A tyrosine set in a strand, the only one in a patch made largely of loops, marks the site this antibody Fv faces on the bacterial protein B174. The structures are models, and every effect on binding comes from calculation rather than experiment.

Target: MPVGGKWVKVASADELSNCQVMGVEAMGIPVALYSVDGEVFATADMCSHGKARLSDGYLDELEIECPLHQGTFDIRTGAPVKAPCVVPVQSFPARIENSEVLVFIDE

Starting Fv: VH: EVQLQQSGAELARPGASVKLSCKASGYTFTDYDMQWVKQRPGQGLEWIGAIRAEYGRTRYIQNFKGKATLTADKSSSTAYMQLSSLASEDSAVYYCARLPDDDDDDDEEYWGQGTSVTVSS VL: DIVMTQSPASLSMAIGEKVTIRCITSTDVREKLNWYQQKPGEPPKLLISEANKLQPGVPSRFSSSGYGTDFVFTIENMLSEDVADYYCLQSKNGLSTFGGGTKLEIK

Here is the predicted structure of the unmutated complex.
């Protein structure tokens, strides 16, 4: 469990369920949200390779593909999975509470 | 000059398979998606899927999963689409295209001339 | 997959009239919507990208607006050379979907 931060409401659960992948902003930070099998996940929205939004990418199971170069990241951890990605993106704790999606931002 | 040269017309029987080709020239083949589009006579456009040859990664619209298989040969700069279990609804013109990238400011687009596939009993 | 509803399916207009075509998406695609023109025996041609970016060489009588789920394509002062089929295309998240098309004819 994260410490030293706060949970920020960023989207409705229905909205995310509808689109599966969406970009939001949490305390000024661009965040990509993902919905898979009723669970929610969050990463930084900017691809580590360039100015591409992961929220515009192709989601295949638990991997988000960067739209610029098709490298992939694990949506749970932000770790690079497939080439050419080698630098991770930040992941954030995410959950659903009262039909809202919350992301934990460490201050 | 960018060119996408597609293979010639195909005539096939129901249940057969055909493999269409799209040879690219004038750009770095592995840097861009090759997209495929179907158009039945007198009908609208249907997006099928895309492949990027660098790593062979593919994406398909749901209706074409199991129907279309996209592959690419980096050494010949050629993309392929195989259509399986052909039926009359597969009779169409099929285009390959390089469409604008999502995250580049490059709005260049290029289309092949189309390949006609006719499925007859 | 994102469902596209394009209307009208066909339209007969006199020279000089204003053409309006609408495209509705089943989920939010932000600005990731393009407009294509297709003349008989030819592949489609991109007219407008990213909801409102007019492509080089396309006459200024063509325009489009919209964001999210509701997009409008306009031809001011229709000319005979504008007789064609028109399609919207969304490209959010690595998958694309065409609208059903609009056949534009001279009245």
């Amino acid at each position: 469990m994260p410490v030293g931060g706060k949970w920020v409401k960023v989207a409705s659960a229905d909205e995310l369920s509808n689109c599966q992948v969406m970009g939001v902003e949490a305390m000024g930070i661009p965040v990509a949200l993902y919905s898979v099998d009723g669970e929610v996940f969050a990463t930084a929205d900017m691809c580590s390779h360039g100015k591409a939004r992961l929220s515009d990418g192709y989601l295949d199971e638990l991997e988000i593909e960067c739209p610029l170069h098709q490298g992939t990241f694990d949506i749970r951890t932000g770790a690079p999975v497939k080439a050419p990605c080698v630098v991770p993106v930040q992941s954030f704790p995410a959950r659903i509470e009262n039909s809202e999606v919350l992301v934990f931002i460490d201050e | 000059e960018v060119q996408l040269q597609q293979s010639g017309a195909e005539l096939a029987r129901p249940g057969a398979s055909v493999k269409l080709s799209c040879k690219a020239s004038g750009y770095t083949f592995t840097d861009y998606d090759m997209q495929w589009v179907k158009q039945r006579p007198g009908q609208g456009l249907e997006w099928i899927g895309a492949i990027r040859a660098e790593y062979g990664r593919t994406r398909y619209i749901q209706n074409f999963k199991g129907k279309a298989t996209l592959t690419a040969d980096k050494s010949s700069s050629t993309a392929y689409m195989q259509l399986s279990s052909l039926a009359s609804e597969d009779s169409a013109v099929y285009y390959c295209a390089r469409l604008p990238d999502d995250d580049d400011d490059d709005d260049e687009e290029y289309w092949g001339q189309g390949t006609s596939v006719t499925v007859s009993s | 997959d994102i469902v596209m509803t394009q209307s009208p399916a066909s339209l007969s207009m006199a020279i000089g009239e204003k053409v309006t075509i609408r495209c509705i998406t089943s989920t939010d695609v932000r600005e990731k919507l393009n407009w294509y023109q297709q003349k008989p025996g030819e592949p489609p041609k991109l007219l407008i990208s990213e909801a409102n970016k007019l492509q080089p060489g396309v006459p200024s009588r063509f325009s489009s607006s919209g964001y999210g789920t509701d997009f409008v394509f306009t031809i001011e002062n229709m000319l005979s050379e504008d007789v064609a089929d028109y399609y919207c295309l969304q490209s959010k998240n690595g998958l694309s979907t065409f609208g059903g098309g609009t056949k534009l004819e001279i009245k």

Numbering is sequential along each chain. Antibody residues are labelled heavy or light, and all others belong to the target.

## Heavy 52 and 55

Here heavy p.Arg52Tyr and p.Tyr55Asp, both in CDR-H2, are examined. Predicted binding is sharply diminished. Heavy Arg52 originally rests on Gln70, and heavy Tyr55 on Ala83 and Pro84. The variant cannot be placed reliably, and neither mutation can be singled out.

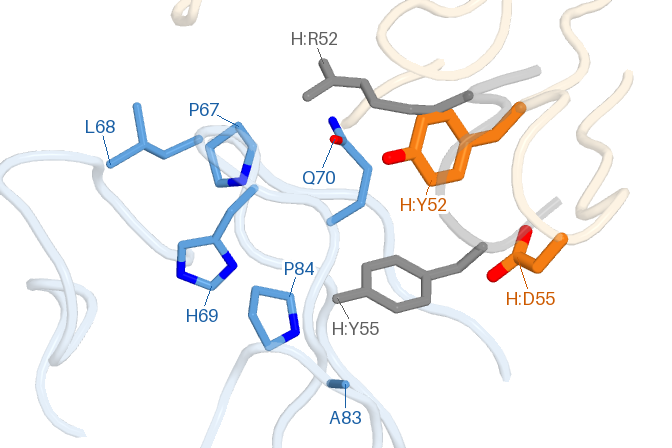
Heavy p.Arg52Tyr and p.Tyr55Asp near Gln70, Ala83 and Pro84, with old side chains gray, new ones orange and target residues blue. Each close-up shows one of several predicted models, with close polar atoms joined by dashes; the text counts only contacts that most of the models share.

## Light 94

With light p.Gly94Met in CDR-L3, the target is predicted to be engaged better. Glycine only grazes Asp56 and Tyr58, whereas methionine lies against Gly57, Tyr58, Glu65 and Pro67. Filling that space probably outweighs the lost heavy Asp33–Gln70 hydrogen bond and heavy Arg59–Glu65 salt bridge, though heavy Glu54 also picks up Gln70. We keep it.

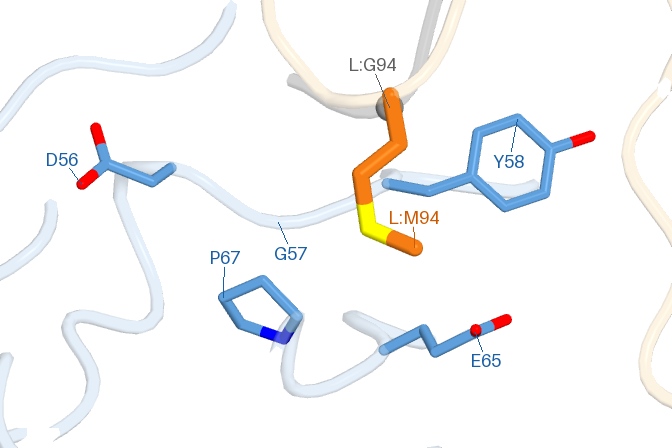
Light p.Gly94Met beside Gly57, Tyr58, Glu65 and Pro67.

## Heavy 102 and light 30

For heavy p.Asp102Tyr with light p.Arg30Lys, the computed verdict is favorable. In CDR-H3, an aspartate without a steady partner becomes a tyrosine that meets Ala52, Asp56 and Pro67 and hydrogen-bonds to Asp56. In CDR-L1, lysine preserves the salt bridge to Asp56 without arginine's close approach to positive Arg53. Either could help, and both are carried forward.

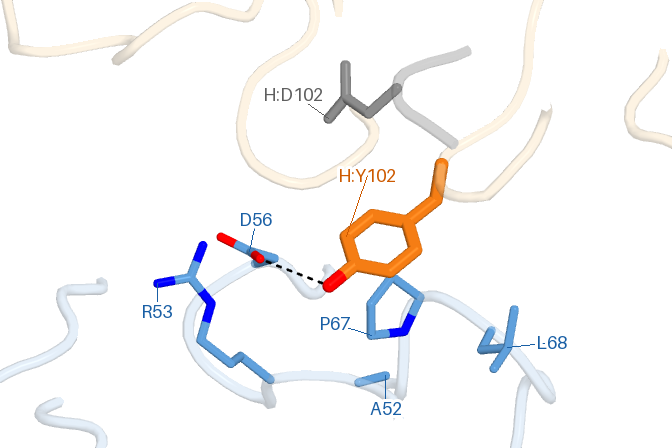
Heavy p.Asp102Tyr among Ala52, Asp56 and Pro67.

## Heavy 57 and light 95

Next come heavy p.Arg57Ile and light p.Leu95Arg. Modelled binding drops steeply. Heavy Arg57 hydrogen-bonds to the backbone of Gln70 and Ala83 and leans on Lys82, while isoleucine merely touches Gln70. Light Arg95 retains leucine's Tyr58 contact and adds a salt bridge to Glu65, but the pose shifts and the cause stays ambiguous.

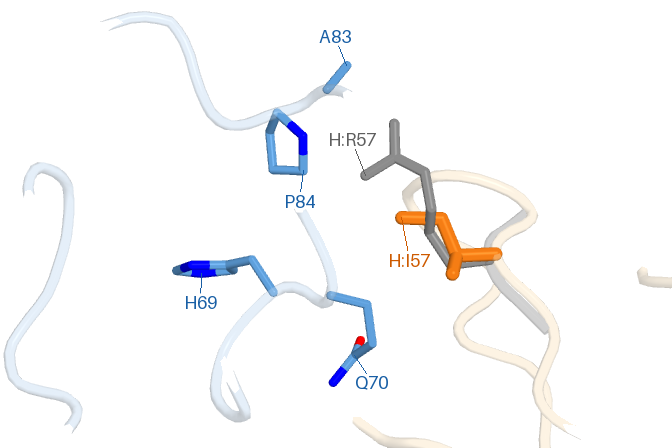
Heavy p.Arg57Ile near Gln70 and Ala83, with the old binder overlaid on the new pose.

## Light 93

With light p.Asn93Ser, predicted engagement is far worse than in the best design so far. The asparagine hydrogen-bonds to the backbone of Ser55 and Gly57. Serine, presumably too short, holds neither, and a new light Lys92–Asp56 salt bridge does not compensate.

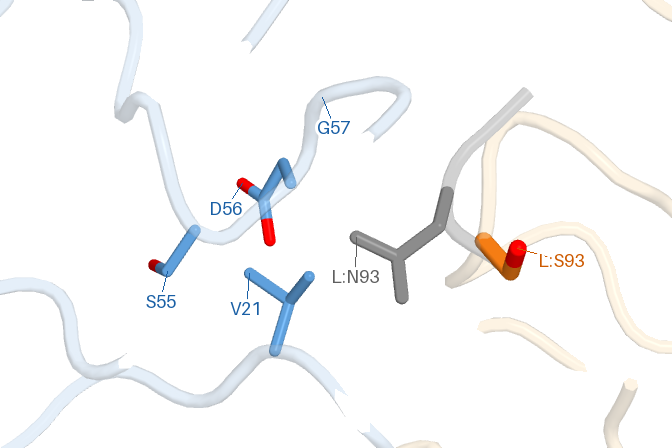
Light p.Asn93Ser beside Ser55 and Gly57.

## Heavy 55

For heavy p.Tyr55Val, the prediction is unfavorable. The tyrosine covers Gln70, Ala83 and Pro84, a surface that the smaller valine apparently cannot reach. Nearby, heavy Arg57 exchanges its hydrogen bond to Ala83 for a salt bridge to Glu65 and sits close to like-charged Lys82.

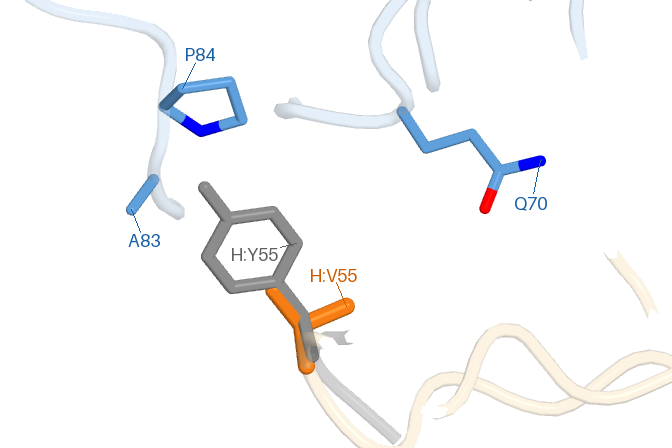
Heavy p.Tyr55Val facing Gln70, Ala83 and Pro84.

## Heavy 102 and light 93

Here we examine heavy p.Tyr102Asp with light p.Asn93Gly. Expected binding is greatly diminished, and no dependable pose emerges. The pair removes both the ring on Ala52, Asp56 and Pro67 and the amide that binds Ser55 and Gly57, so the damage cannot be apportioned.

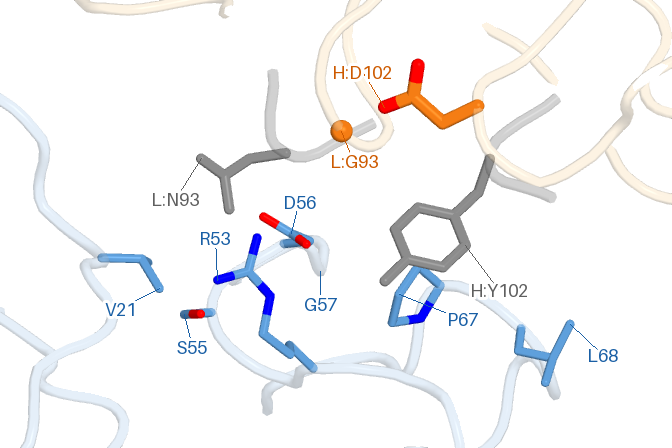
Heavy p.Tyr102Asp and light p.Asn93Gly around Ser55, Asp56, Gly57 and Pro67.

## Heavy 52

With heavy p.Arg52Asp in place, modelled engagement improves. Arginine lies on Gln70, whereas aspartate hydrogen-bonds to His69, as heavy Asp101 now does too. Heavy Arg57 gains a salt bridge to Glu65. These bonds seem to outweigh several lost Gln70 contacts and the new acid's proximity to Glu65, and this becomes the best design so far.

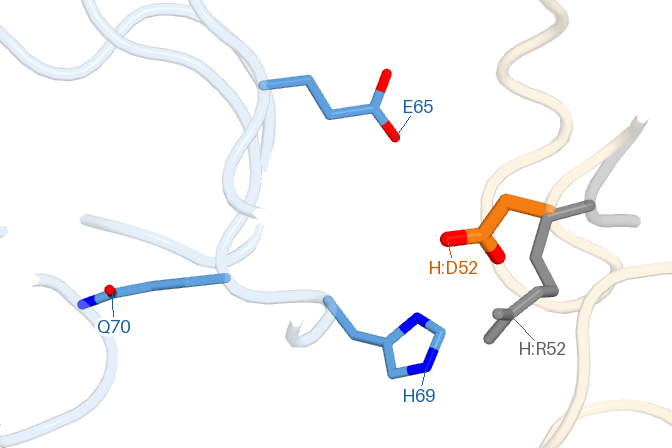
Heavy p.Arg52Asp near Glu65, His69 and Gln70.

## Heavy 57 and 101

For heavy p.Arg57Trp with p.Asp101Asn, the computed call is strongly unfavorable. Heavy Arg57 pairs with Glu65, bonds to the Ala83 backbone and touches Gly71 and Lys82, while heavy Asp101 bonds to His69. Tryptophan cannot supply that salt bridge, but with two changes and no trustworthy pose, the cause is uncertain.

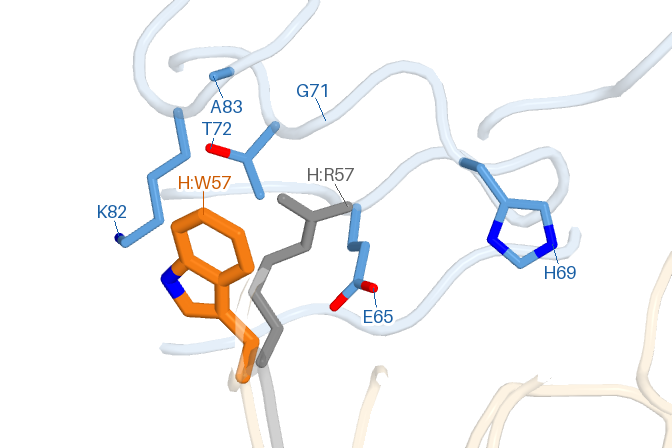
Heavy p.Arg57Trp near Glu65, Gly71, Lys82 and Ala83, superimposed on the earlier pose.

## Heavy 101 and 102

Now heavy p.Asp101Asn is combined with p.Tyr102Ile. Predicted binding is diminished. The asparagine lacks aspartate's bond to His69. Heavy Tyr102 by now spans Ala52, Asp56, Pro67 and Leu68, hydrogen-bonding to Asp56 and the Arg53 backbone, and isoleucine retains only Leu68. Either loss could matter.

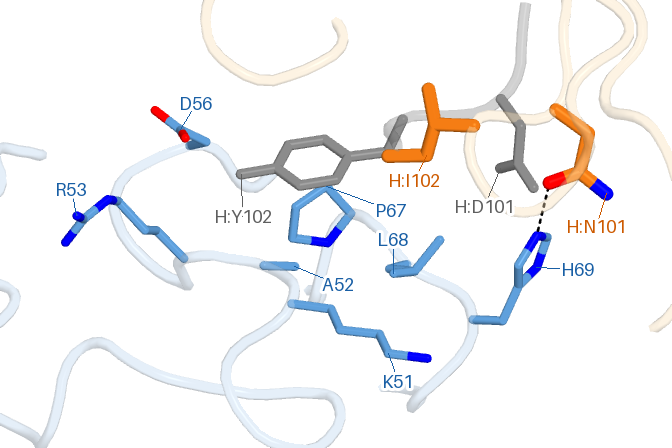
Heavy p.Asp101Asn and p.Tyr102Ile near Asp56, Pro67, Leu68 and His69.

## Heavy 103

With heavy p.Asp103Tyr, the target is expected to be engaged far less well. The aspartate touches only Leu68, while the ring adds Ala52, Pro67 and Asp56, with a hydrogen bond to the last. But heavy Tyr102 loses Ala52 and Arg53, and heavy Asp101 loses His69, suggesting that two tyrosines compete for one spot.

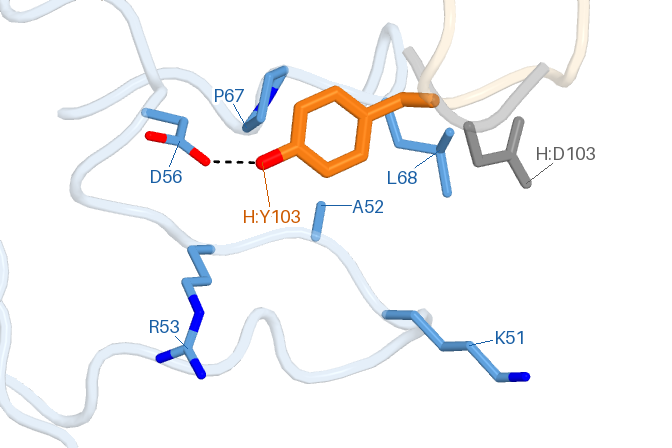
Heavy p.Asp103Tyr beside Ala52, Asp56, Pro67 and Leu68.

## An aromatic at light 93

For light p.Asn93Phe, the prediction is heavily unfavorable. The complex can no longer be modelled with confidence. A phenyl ring has no way to reproduce the amide's bonds to the Ser55 and Gly57 backbone, which is the likely reason.

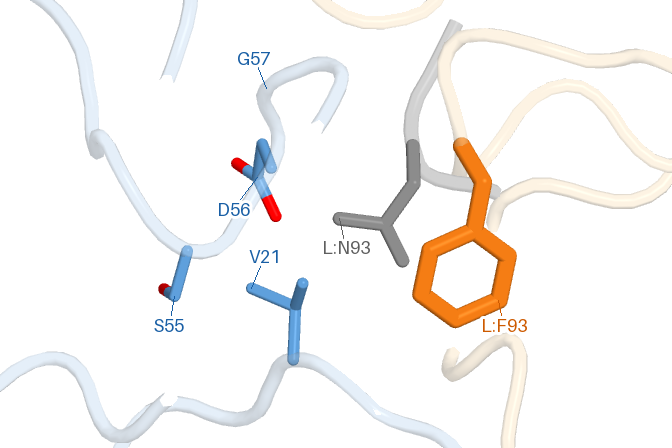
Light p.Asn93Phe near Ser55 and Gly57, superimposed on the earlier pose.

## Leucine at heavy 102

Here heavy p.Tyr102Leu is examined. Computed binding weakens. Leucine only brushes Pro67 and Leu68 and lacks tyrosine's hydrogen bonds to Arg53 and Asp56, so hydrophobicity alone seems insufficient. The heavy Asp101–His69 and light Thr27–Asn18 bonds also disappear.

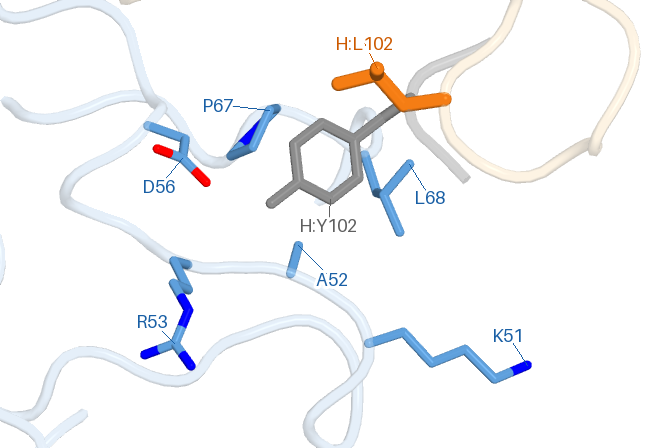
Heavy p.Tyr102Leu among Arg53, Asp56, Pro67 and Leu68.

## Light 92

With light p.Lys92Trp, predicted engagement falls far below that of the best design so far. Lysine donates a hydrogen bond to the Val21 backbone. A rigid, bulky indole may be unable to do likewise, though the pose is too uncertain to tell.

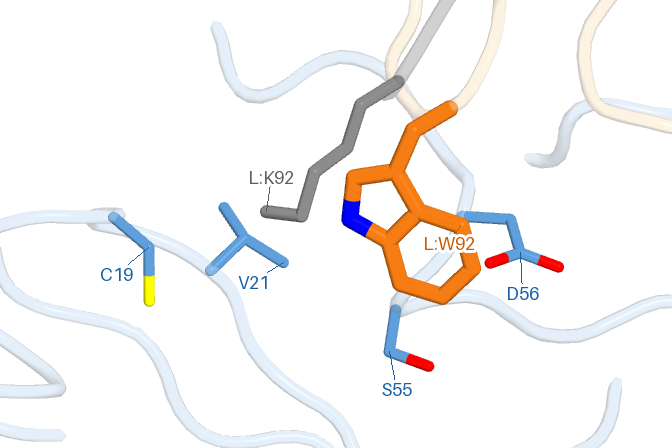
Light p.Lys92Trp near Val21, superimposed on the earlier pose.

## Isoleucine at heavy 102

For heavy p.Tyr102Ile alone, the modelled verdict is unfavorable. Isoleucine sits against Pro67 and Leu68 but gives up Ala52, Arg53 and Asp56, and the same bonds to His69 and Asn18 vanish as with leucine. The earlier pairing therefore did not need heavy p.Asp101Asn to lose ground.

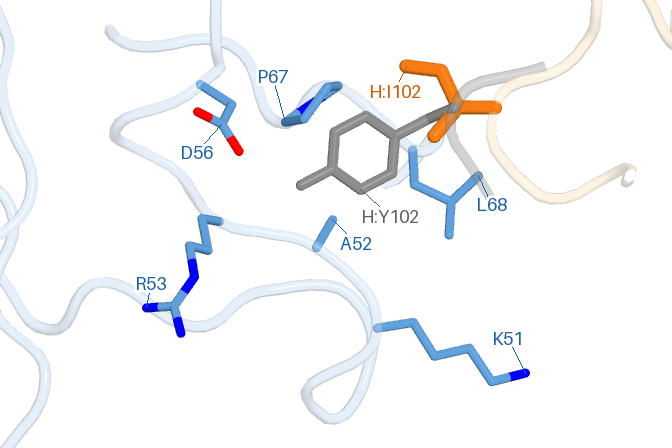
Heavy p.Tyr102Ile among Ala52, Arg53, Asp56, Pro67 and Leu68.

## Leucine at light 93

Here we look at light p.Asn93Leu. Predicted binding is severely diminished, with no reliable placement. Leucine is about asparagine's size but cannot hydrogen-bond to Ser55 or Gly57. Taken with serine and phenylalanine, this suggests that the position needs both polarity and reach.

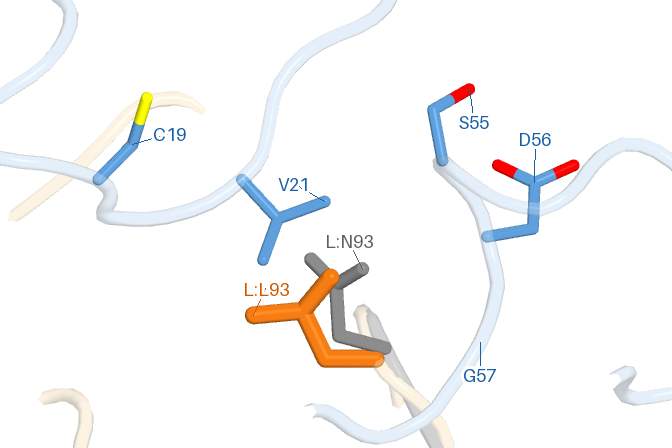
Light p.Asn93Leu near Ser55 and Gly57.

## Heavy 52 and 59

With heavy p.Asp52Phe and p.Arg59Gly, expected engagement is much worse. The first removes the acid bonded to His69, the second a side chain lying on Tyr58. No convincing pose remains to distinguish their effects.

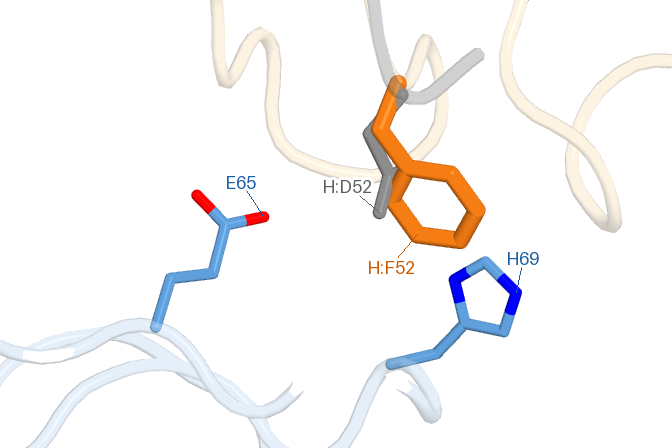
Heavy p.Asp52Phe near Glu65 and His69, superimposed on the earlier pose.

## What the target wants

The best design overall carries heavy p.Arg52Asp and p.Asp102Tyr with light p.Arg30Lys and p.Gly94Met. Its interface is confidently modelled, and it is predicted to bind far better than the starting Fv.

Final Fv: VH: EVQLQQSGAELARPGASVKLSCKASGYTFTDYDMQWVKQRPGQGLEWIGAIDAEYGRTRYIQNFKGKATLTADKSSSTAYMQLSSLASEDSAVYYCARLPDYDDDDDEEYWGQGTSVTVSS VL: DIVMTQSPASLSMAIGEKVTIRCITSTDVKEKLNWYQQKPGEPPKLLISEANKLQPGVPSRFSSSGYGTDFVFTIENMLSEDVADYYCLQSKNMLSTFGGGTKLEIK

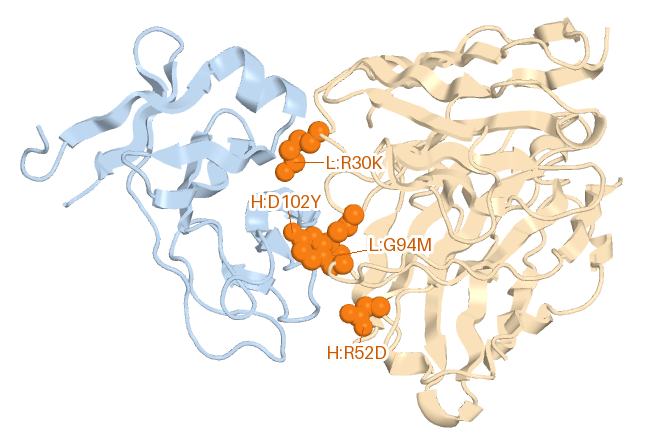
The final complex, with the target pale blue, the binder pale orange and side chains that differ from the start as orange spheres.

The predictions favor asparagine at light 93 for the Ser55 and Gly57 backbone, lysine at light 92 for the Val21 backbone, and methionine at light 94 to fill the space by Tyr58 and Pro67. In the heavy chain, they favor tyrosine at 102 to cover Pro67 and Leu68 while bonding to Asp56, tyrosine at 55 against Pro84, and aspartate at 52 for His69. Heavy Arg57 and light Lys30 offer positive charges to Glu65 and Asp56, and heavy Asp101 a second bond to His69, although none of these is tested alone.

The models argue against shortening light 93 or making it hydrophobic, putting tryptophan at light 92, swapping either heavy tyrosine for an aliphatic residue, and adding a competing ring at heavy 103. Added bulk is favored where it finds free surface and leaves the neighboring hydrogen bonds to the target backbone intact.